# Tuning a minibinder against a bacterial acylphosphatase

The starting design was a helical minibinder of 94 residues, which laid its first and third helices against a bacterial acylphosphatase. All structures and binding outcomes here were computed, not measured.

Target sequence: MNAGVKIVVTGVVTGVGFRWFVMRTAEKLGVTGKVRNRFNGSVEIEAEGKRNALEALVGEVRIGPRMASIRGVNVEWVPYEGKFKNFDVAF

Starting design: ESEREIFVRMLFRNLDDPEGRRRLIEARGAFEDRSPVEALAAADSLVSSVTKAKTADEYGVLFDRIADAVEALFRSGRAEEAEEFIRRLRRAAQ

Structure prediction before any mutation:
């Protein structure tokens, strides 16, 4: 079953390899989407794929790369729309 | 595929995305909270790190720093300097 998810990560999460961590994890899980830094210092992720792969992605995001200090992870499940071909950084 | 090969592939997939480039160019000028000076000052070190990085953690931090520098240069209206930086990165990746 395909789903979508929006994730917002707060903490010391920019400049620590977070976007790379997310992209590499998403590629391994077969999940598409985008990840971006926000001006308020959070990381935003929008992802689509199989529900169990997205649940695995959320689990990995709660861990993060070694250098991150995660304060919060907000997860919003959304309908699948098929709007991504790859998992990339959004600028 | 080695970690370096993955890094190079994913880096240039993102830097060469025509849609991403267009969005950066269109977004220029509005914000003063990013420093193109810091991006330019870091450029030599970032290019050097493309040839020297070895571990997954090093590639991760390097990717994020390059992405930030490219974004800062484009959003501040320094597209020529951004393109020169990308050209240097590509040469170092060969």
């Amino acid at each position: 079953m395909n789903a979508g998810v929006k994730i917002v990560v707060t903490g010391v999460v920019t400049g620590v390899g977070f976007r790379w961590f997310v992209m590499r994890t998403a590629e391994k899980l077969g999940v598409t989407g985008k990840v971006r830094n926000r001006f308020n210092g959070s990381v935003e992720i929008e992802a689509e794929g199989k529900r169990n792969a997205l649940e695995a992605l959320v689990g990995e995001v709660r861990i993060g790369p070694r250098m991150a200090s995660i304060r919060g992870v907000n997860v919003e499940w959304v309908p699948y729309e098929g709007k991504f071909k790859n998992f990339d950084v959004a600028f | 595929e080695s970690e370096r090969e993955i890094f190079v592939r994913m880096l240039f997939r993102n830097l060469d995305d025509p849609e991403g480039r267009r969005r950066l160019i269109e977004a220029r000028g509005a914000f003063e909270d990013r420093s193109p000076v810091e991006a330019l000052a870091a450029a030599d070190s970032l290019v050097s790190s493309v040839t020297k990085a070895k571990t997954a953690d090093e590639y991760g931090v390097l990717f994020d720093r390059i992405a930030d520098a490219v974004e800062a240069l484009f959003r501040s209206g320094r597209a020529e300097e951004a393109e020169e930086f990308i050209r240097r990165l590509r040469r170092a990746a060969q």

On helix 1, the binder's I6, F7 and M10 gathered around the target's W20, while E3, R9 and R13 formed salt bridges with the target's R24, E27 and D88. From helix 3, F63 rested against the target's W20, M23 and V89. The binder's D64 hydrogen-bonded to the target backbone from G17 to W20 and, like D68, paired with the target's R19. Toward the edges, the binder touched the target's F39 and its last residue, F91.

Each new design was built from the best one so far, the parent, and compared with it.

## Helix 3 and its neighbours

With R9K, V61I, D68N and E71L applied, predicted binding to the target was reduced. I61 still touched the target's V16, but K9 gave up the salt bridge to the target's E27, N68 let go of its R19 and N37, and L71 left its F91. The pose also shifted, so the loss could not be pinned on one change. The starting design remained the parent.

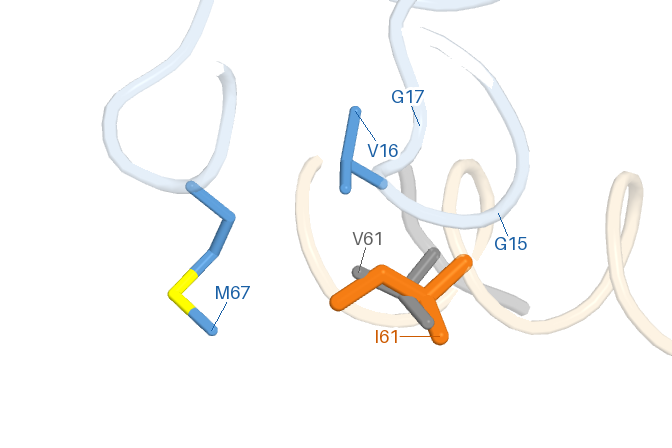
The binder's V61I beside the target's G15, V16, G17 and M67, with the old side chain in gray, the new one in orange and target residues in blue. These views use one predicted model apiece and draw its polar contacts as dashes; the text goes by what most predictions agree on, which may be fewer bonds.

With F7H, L24F, F63M and A67G in place, modelled binding fell sharply. No reliable pose emerged, leaving no new contacts to inspect. In the parent, the binder's F7 and F63 had both met the target's W20, while L24 and A67 had touched its F91. Disturbing so much hydrophobic contact at once may have been too much, and glycine also tends to weaken a helix.

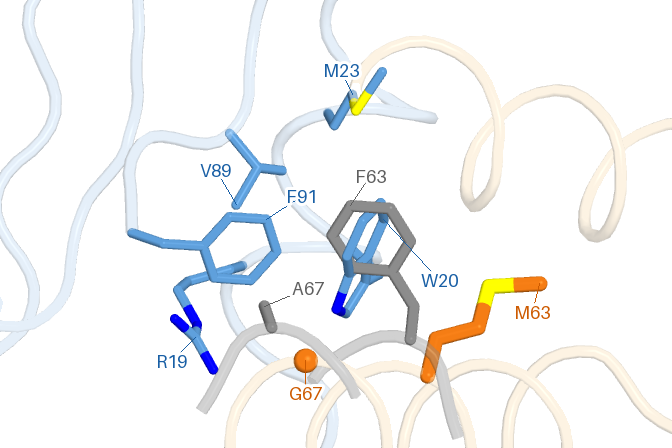
F63M and A67G on the binder, near the target's R19, W20, M23, V89 and F91.

The design carrying L24M and F63I was predicted to bind far worse. It too had no dependable placement on the target. Like the previous design, it had replaced both the leucine against the target's F91 and the ring spanning W20, M23 and V89. Perhaps neither methionine nor isoleucine could fill that ring's broad space, although position 63 was never changed alone.

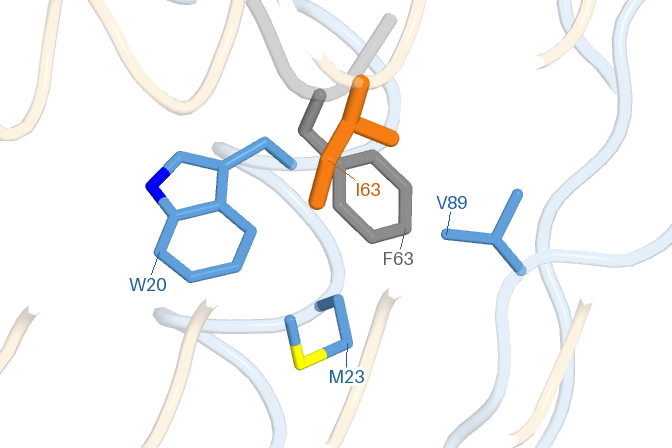
The binder's F63I with the target's W20, M23 and V89.

## Along helix 1

With P18F and R28E applied, binding was predicted to improve. Neither binder position had made steady contact before. The new phenylalanine reached the target's F91, while E28 stayed out of contact and the binder's V61 picked up the target's M67. Added aromatic packing was a plausible cause, as was removing a proline from a helix, but R28E could also have contributed. This design became the parent.

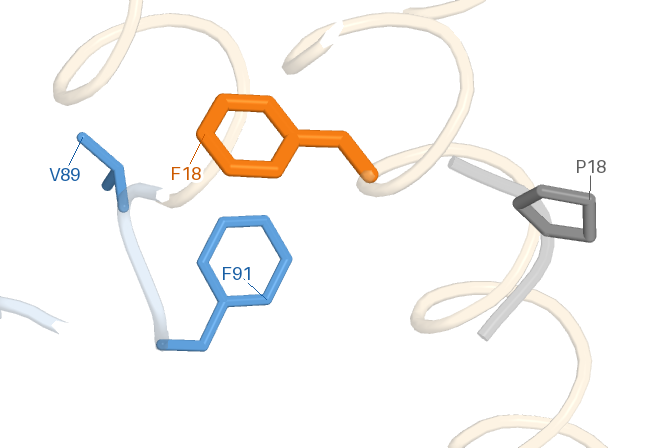
The binder's P18F near the target's V89 and F91, with the old binder overlaid on the new pose.

Once M10I and D68L were in, computed binding dropped steeply. The shorter, branched I10 kept the target's W20 and M23 but no longer reached R24. L68 could not pair with the target's R19 and only grazed G15. The pose moved, and the binder's R9 lost its salt bridge while R13 lost its backbone hydrogen bond, so the damage extended beyond the changed sites.

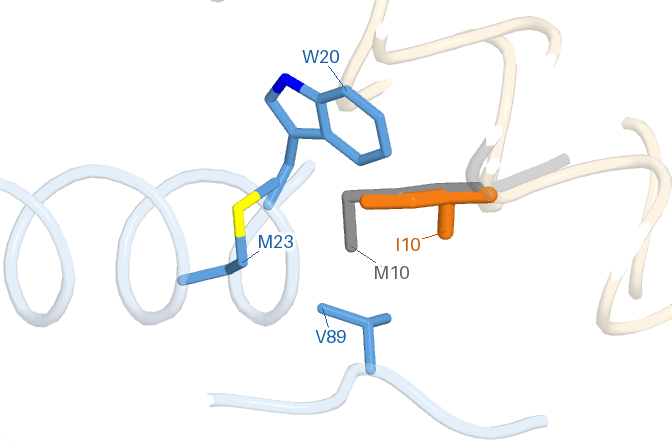
The binder's M10I beside the target's W20, M23 and V89, with the old binder superposed on the new pose.

For the design with I6A, M10F, F18P and A41L, the modelled interface bound worse. F10 kept methionine's partners and added the target's E27, but A6 hardly reached the target's W20 and R24, and the restored proline lost F91. Position 41 made no steady contact either way. The lost packing may have outweighed anything the larger residue at 10 offered.

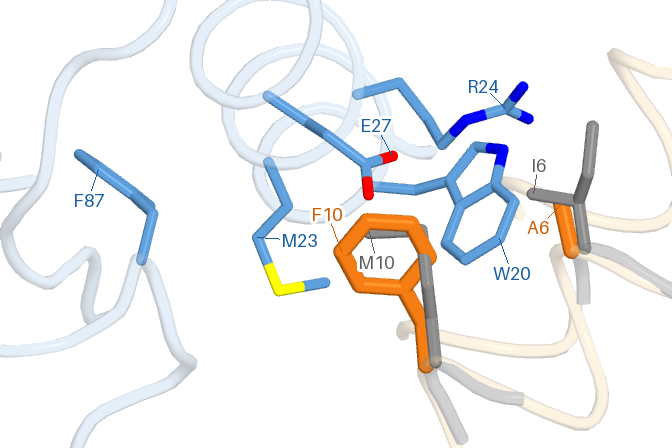
M10F and I6A on the binder, with the target's W20, M23, R24, E27 and F87.

After F18Y, R21M, V61S and F74L, expected binding was reduced. Despite keeping an aromatic ring, Y18 did not hold the target's F91. M21 still touched F91 but lacked arginine's hydrogen bond to the target's V89 backbone, and the small, polar S61 lost the target's V16 and M67. Position 74 stayed out of contact. Any of the three losses could have mattered.

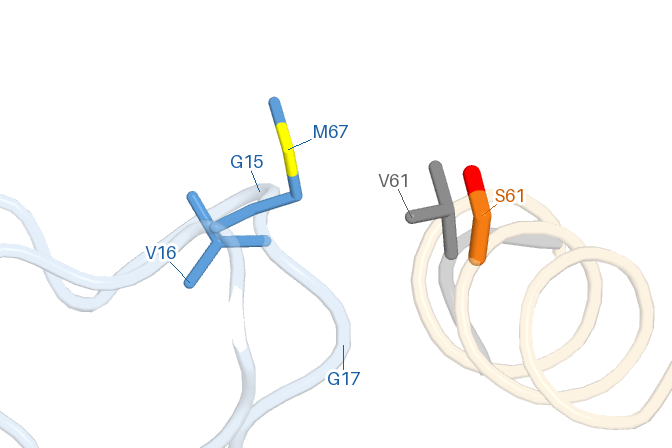
The binder's V61S next to the target's G15, V16, G17 and M67.

With R13Y and G60K in place, predicted binding fell a long way. The binder's R13 had combined a salt bridge to the target's D88 with a hydrogen bond to the F87 backbone. Tyrosine hydrogen-bonded to the target's N86 and D88 instead, but offered no charge. K60 pressed against the target's W20, which glycine had only skimmed, and the binder's E3 lost its bridge to R24. Lost charge pairing and crowding at W20 were both possible causes.

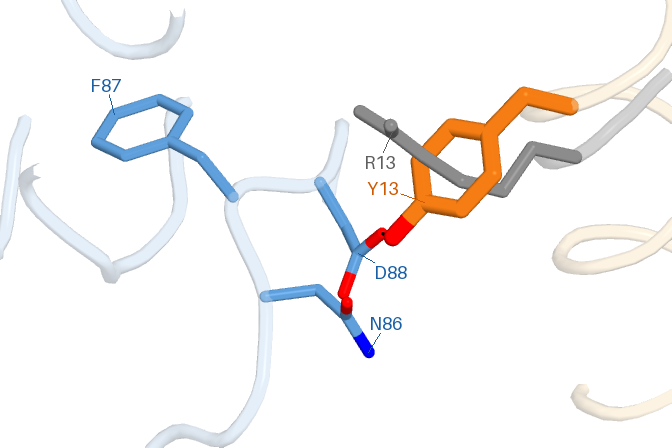
The binder's R13Y beside the target's N86, F87 and D88.

## Around the target's C-terminal tail

The design with D17I, I25L, F31Y and A67M was predicted to bind better. I17 settled against the target's D88, replacing an acid that had made no steady contact and might have repelled it. L25 made fuller contact with the target's F91, and Y31 reached its F39. The binder's E28 also met F91, as E71 lost it. Position 67 only brushed the target's R19 and V89, before and after. The wider packing probably helped, and all four changes passed into the new parent.

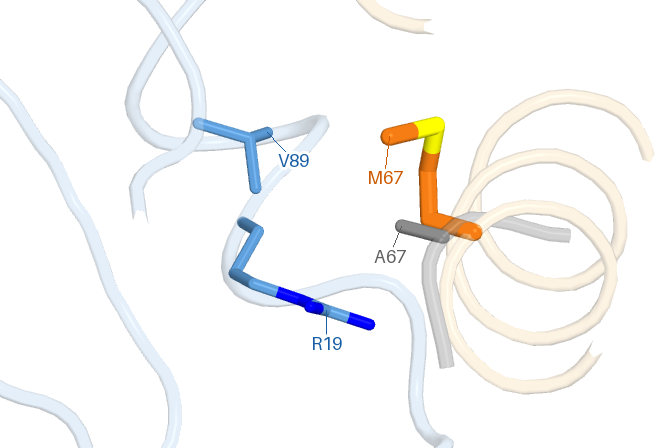
The binder's A67M near the target's R19 and V89.

With E28D and D68N applied, binding was predicted to be roughly maintained. The shorter D28 only skimmed the target's F91, while N68 traded the salt bridge for hydrogen bonds to the target's R19 and N37. Unlike in the first design, asparagine found partners here, suggesting that a neutral polar residue could serve at 68 in some settings. The parent was kept.

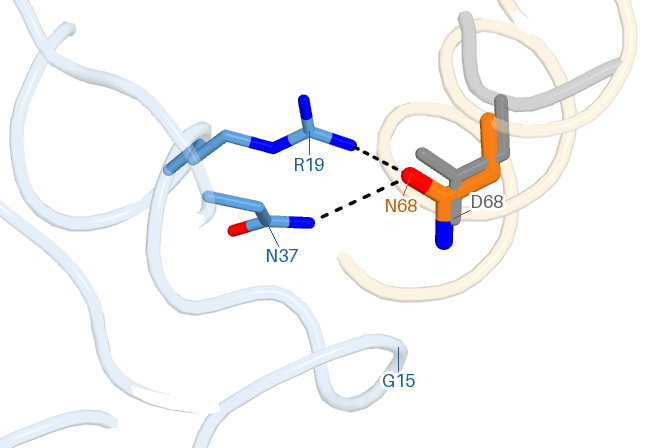
The binder's D68N with the target's G15, R19 and N37.

With F7A and I17F in place, modelled binding fell. A7 still touched the target's W20, though with much less side chain, and the neighbouring I6 lost its contact with that ring. F17 left the target's D88 and merely grazed V89 and F91. Thinner cover on the tryptophan, a poor fit at 17, or both could have been responsible.

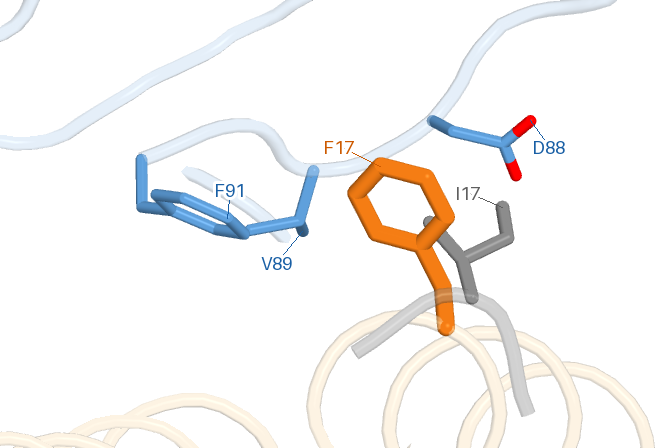
The binder's I17F beside the target's D88, V89 and F91.

For the design combining I6A, F18E, L24I and L25G, the computed interface bound worse. Alanine at 6 again scarcely reached the target's W20 and R24. I24 stayed on the target's F91, but E18 lost both V89 and F91, and G25 lost F91. The binder's R21 and E28 also came off that ring, although R23 moved onto it. Hydrophobic cover seemed to have thinned at both ends of helix 1.

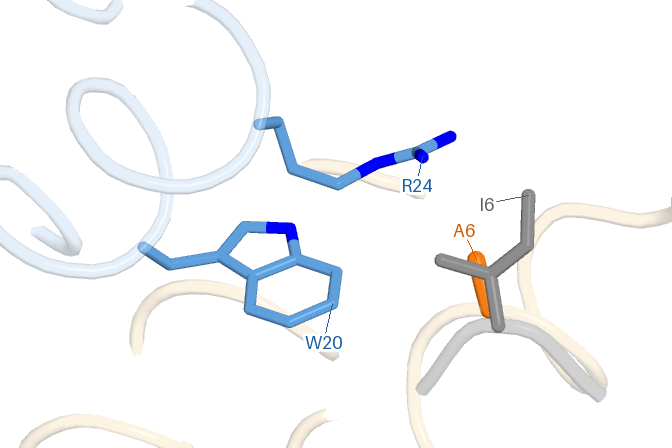
The binder's I6A facing the target's W20 and R24.

With F18P, L25G, E28R and Y31F applied, predicted binding was weakened. Three of these changes restored starting residues. Positions 18, 25 and 28 all lost the target's F91, and F31 lost its F39. The binder's M67 gained contact with the target's V89 and F91, apparently without making up the difference. The result fitted a role for this cluster, though proline and glycine could also have unsettled the helix.

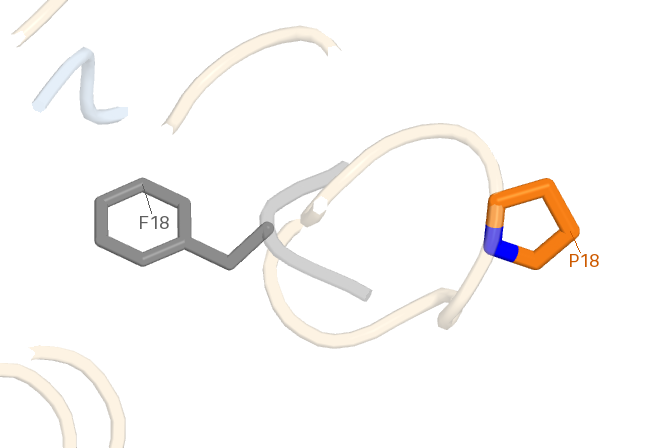
The binder's F18P, with the old binder overlaid on the new pose and no target residue near enough to draw.

## Charged side chains on the binder

With E3I and D57E in place, expected binding stayed about level. I3 gave up the salt bridge to the target's R24 and made only glancing contact with it and W20. E57 preserved the bridge to the target's R66 and also reached its M67. The pair at position 3 therefore looked dispensable, unless a gain at 57 had masked its loss. The parent was unchanged.

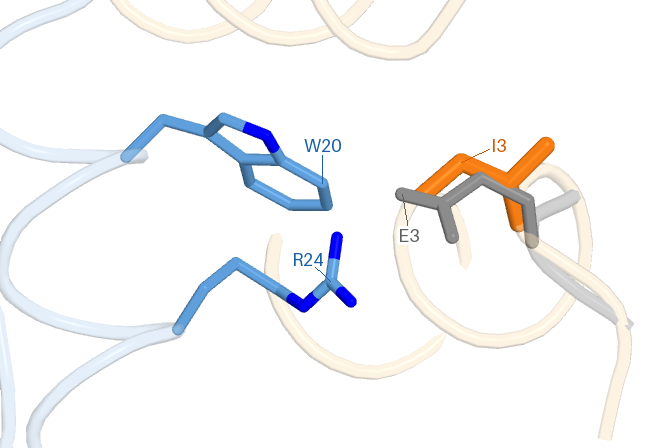
The binder's E3I near the target's W20 and R24.

The design with D57Y and D64K was predicted to bind much worse. Y57 lay against the target's M67 but lost the bridge to R66. The binder's D64 had accepted hydrogen bonds from the backbone of the target's G17 and F18 while pairing with R19. Lysine lost all of that and touched only G15. Backbone NH groups beside an arginine make a natural site for an anion, so the charge reversal was the likelier culprit, though it was not tested alone.

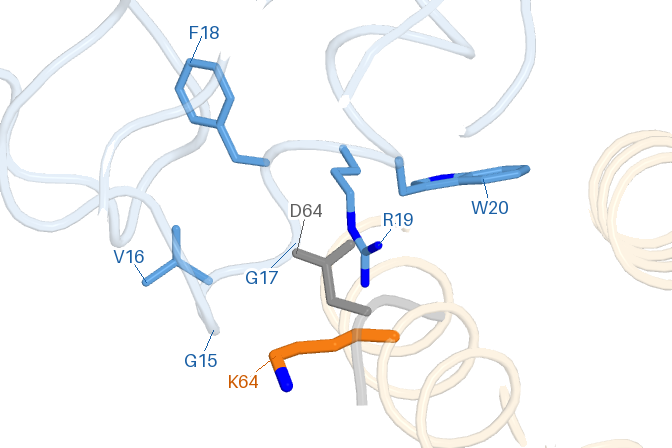
The binder's D64K against the target's G15, V16, G17, F18, R19 and W20.

With D33N and R34Y applied, modelled binding was essentially unchanged. In this parent, the two loop residues had only brushed the target's F39 and N37. N33 remained a marginal contact and Y34 made no steady one, so there appeared to be little to lose. The parent stayed.

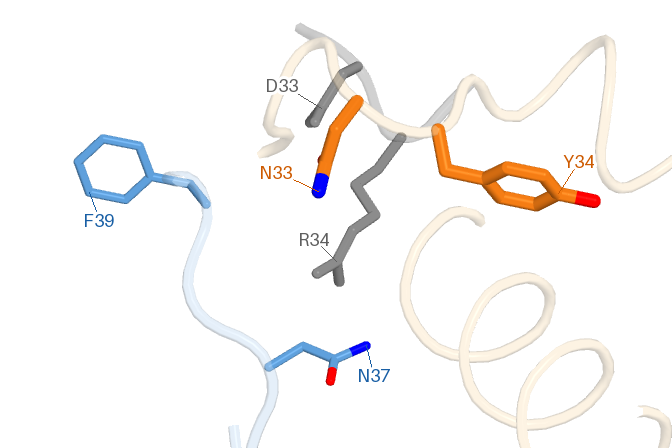
D33N and R34Y on the binder, near the target's N37 and F39.

## What the target wants

The best design overall carried P18F and R28E together with D17I, I25L, F31Y and A67M. It had a confidently modelled interface and was predicted to bind far better than the starting design.

Final design: ESEREIFVRMLFRNLDIFEGRRRLLEAEGAYEDRSPVEALAAADSLVSSVTKAKTADEYGVLFDRIMDAVEALFRSGRAEEAEEFIRRLRRAAQ

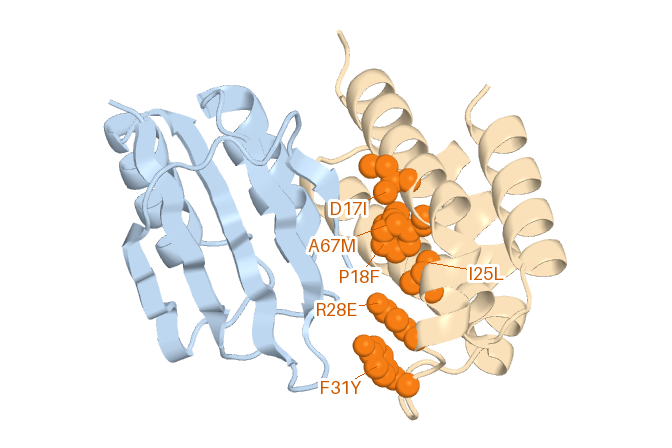
The final complex, with the target in pale blue, the binder in pale orange and side chains that differ from the start as orange spheres.

Because changes always came in groups, the preferences at individual positions are inferences. The predictions favored hydrophobic cover on two patches. Around the target's W20 and M23, that meant the binder's I6, F7, M10 and F63. Along the target's tail from D88 to F91, it meant I17, F18, L24 and L25, flanked by R21 and E28. At the edges, the binder's V61 covered the target's V16, and Y31 met its F39.

Among polar contacts, the predictions favored aspartate at binder position 64 for the target's G17–R19 segment, arginine at 13 for its F87 backbone and D88, and arginine at 9 for its E27. They also favored either acid at 57 for the target's R66, and aspartate or sometimes asparagine at 68 for its R19. Binder positions 3, 33 and 34 looked tolerant.

The predictions argued against a positive charge at 64, a long side chain at 60, leucine at 68, replacing the phenylalanine at 18 or 63, and trimming the hydrophobic residues of helix 1 to alanine or glycine.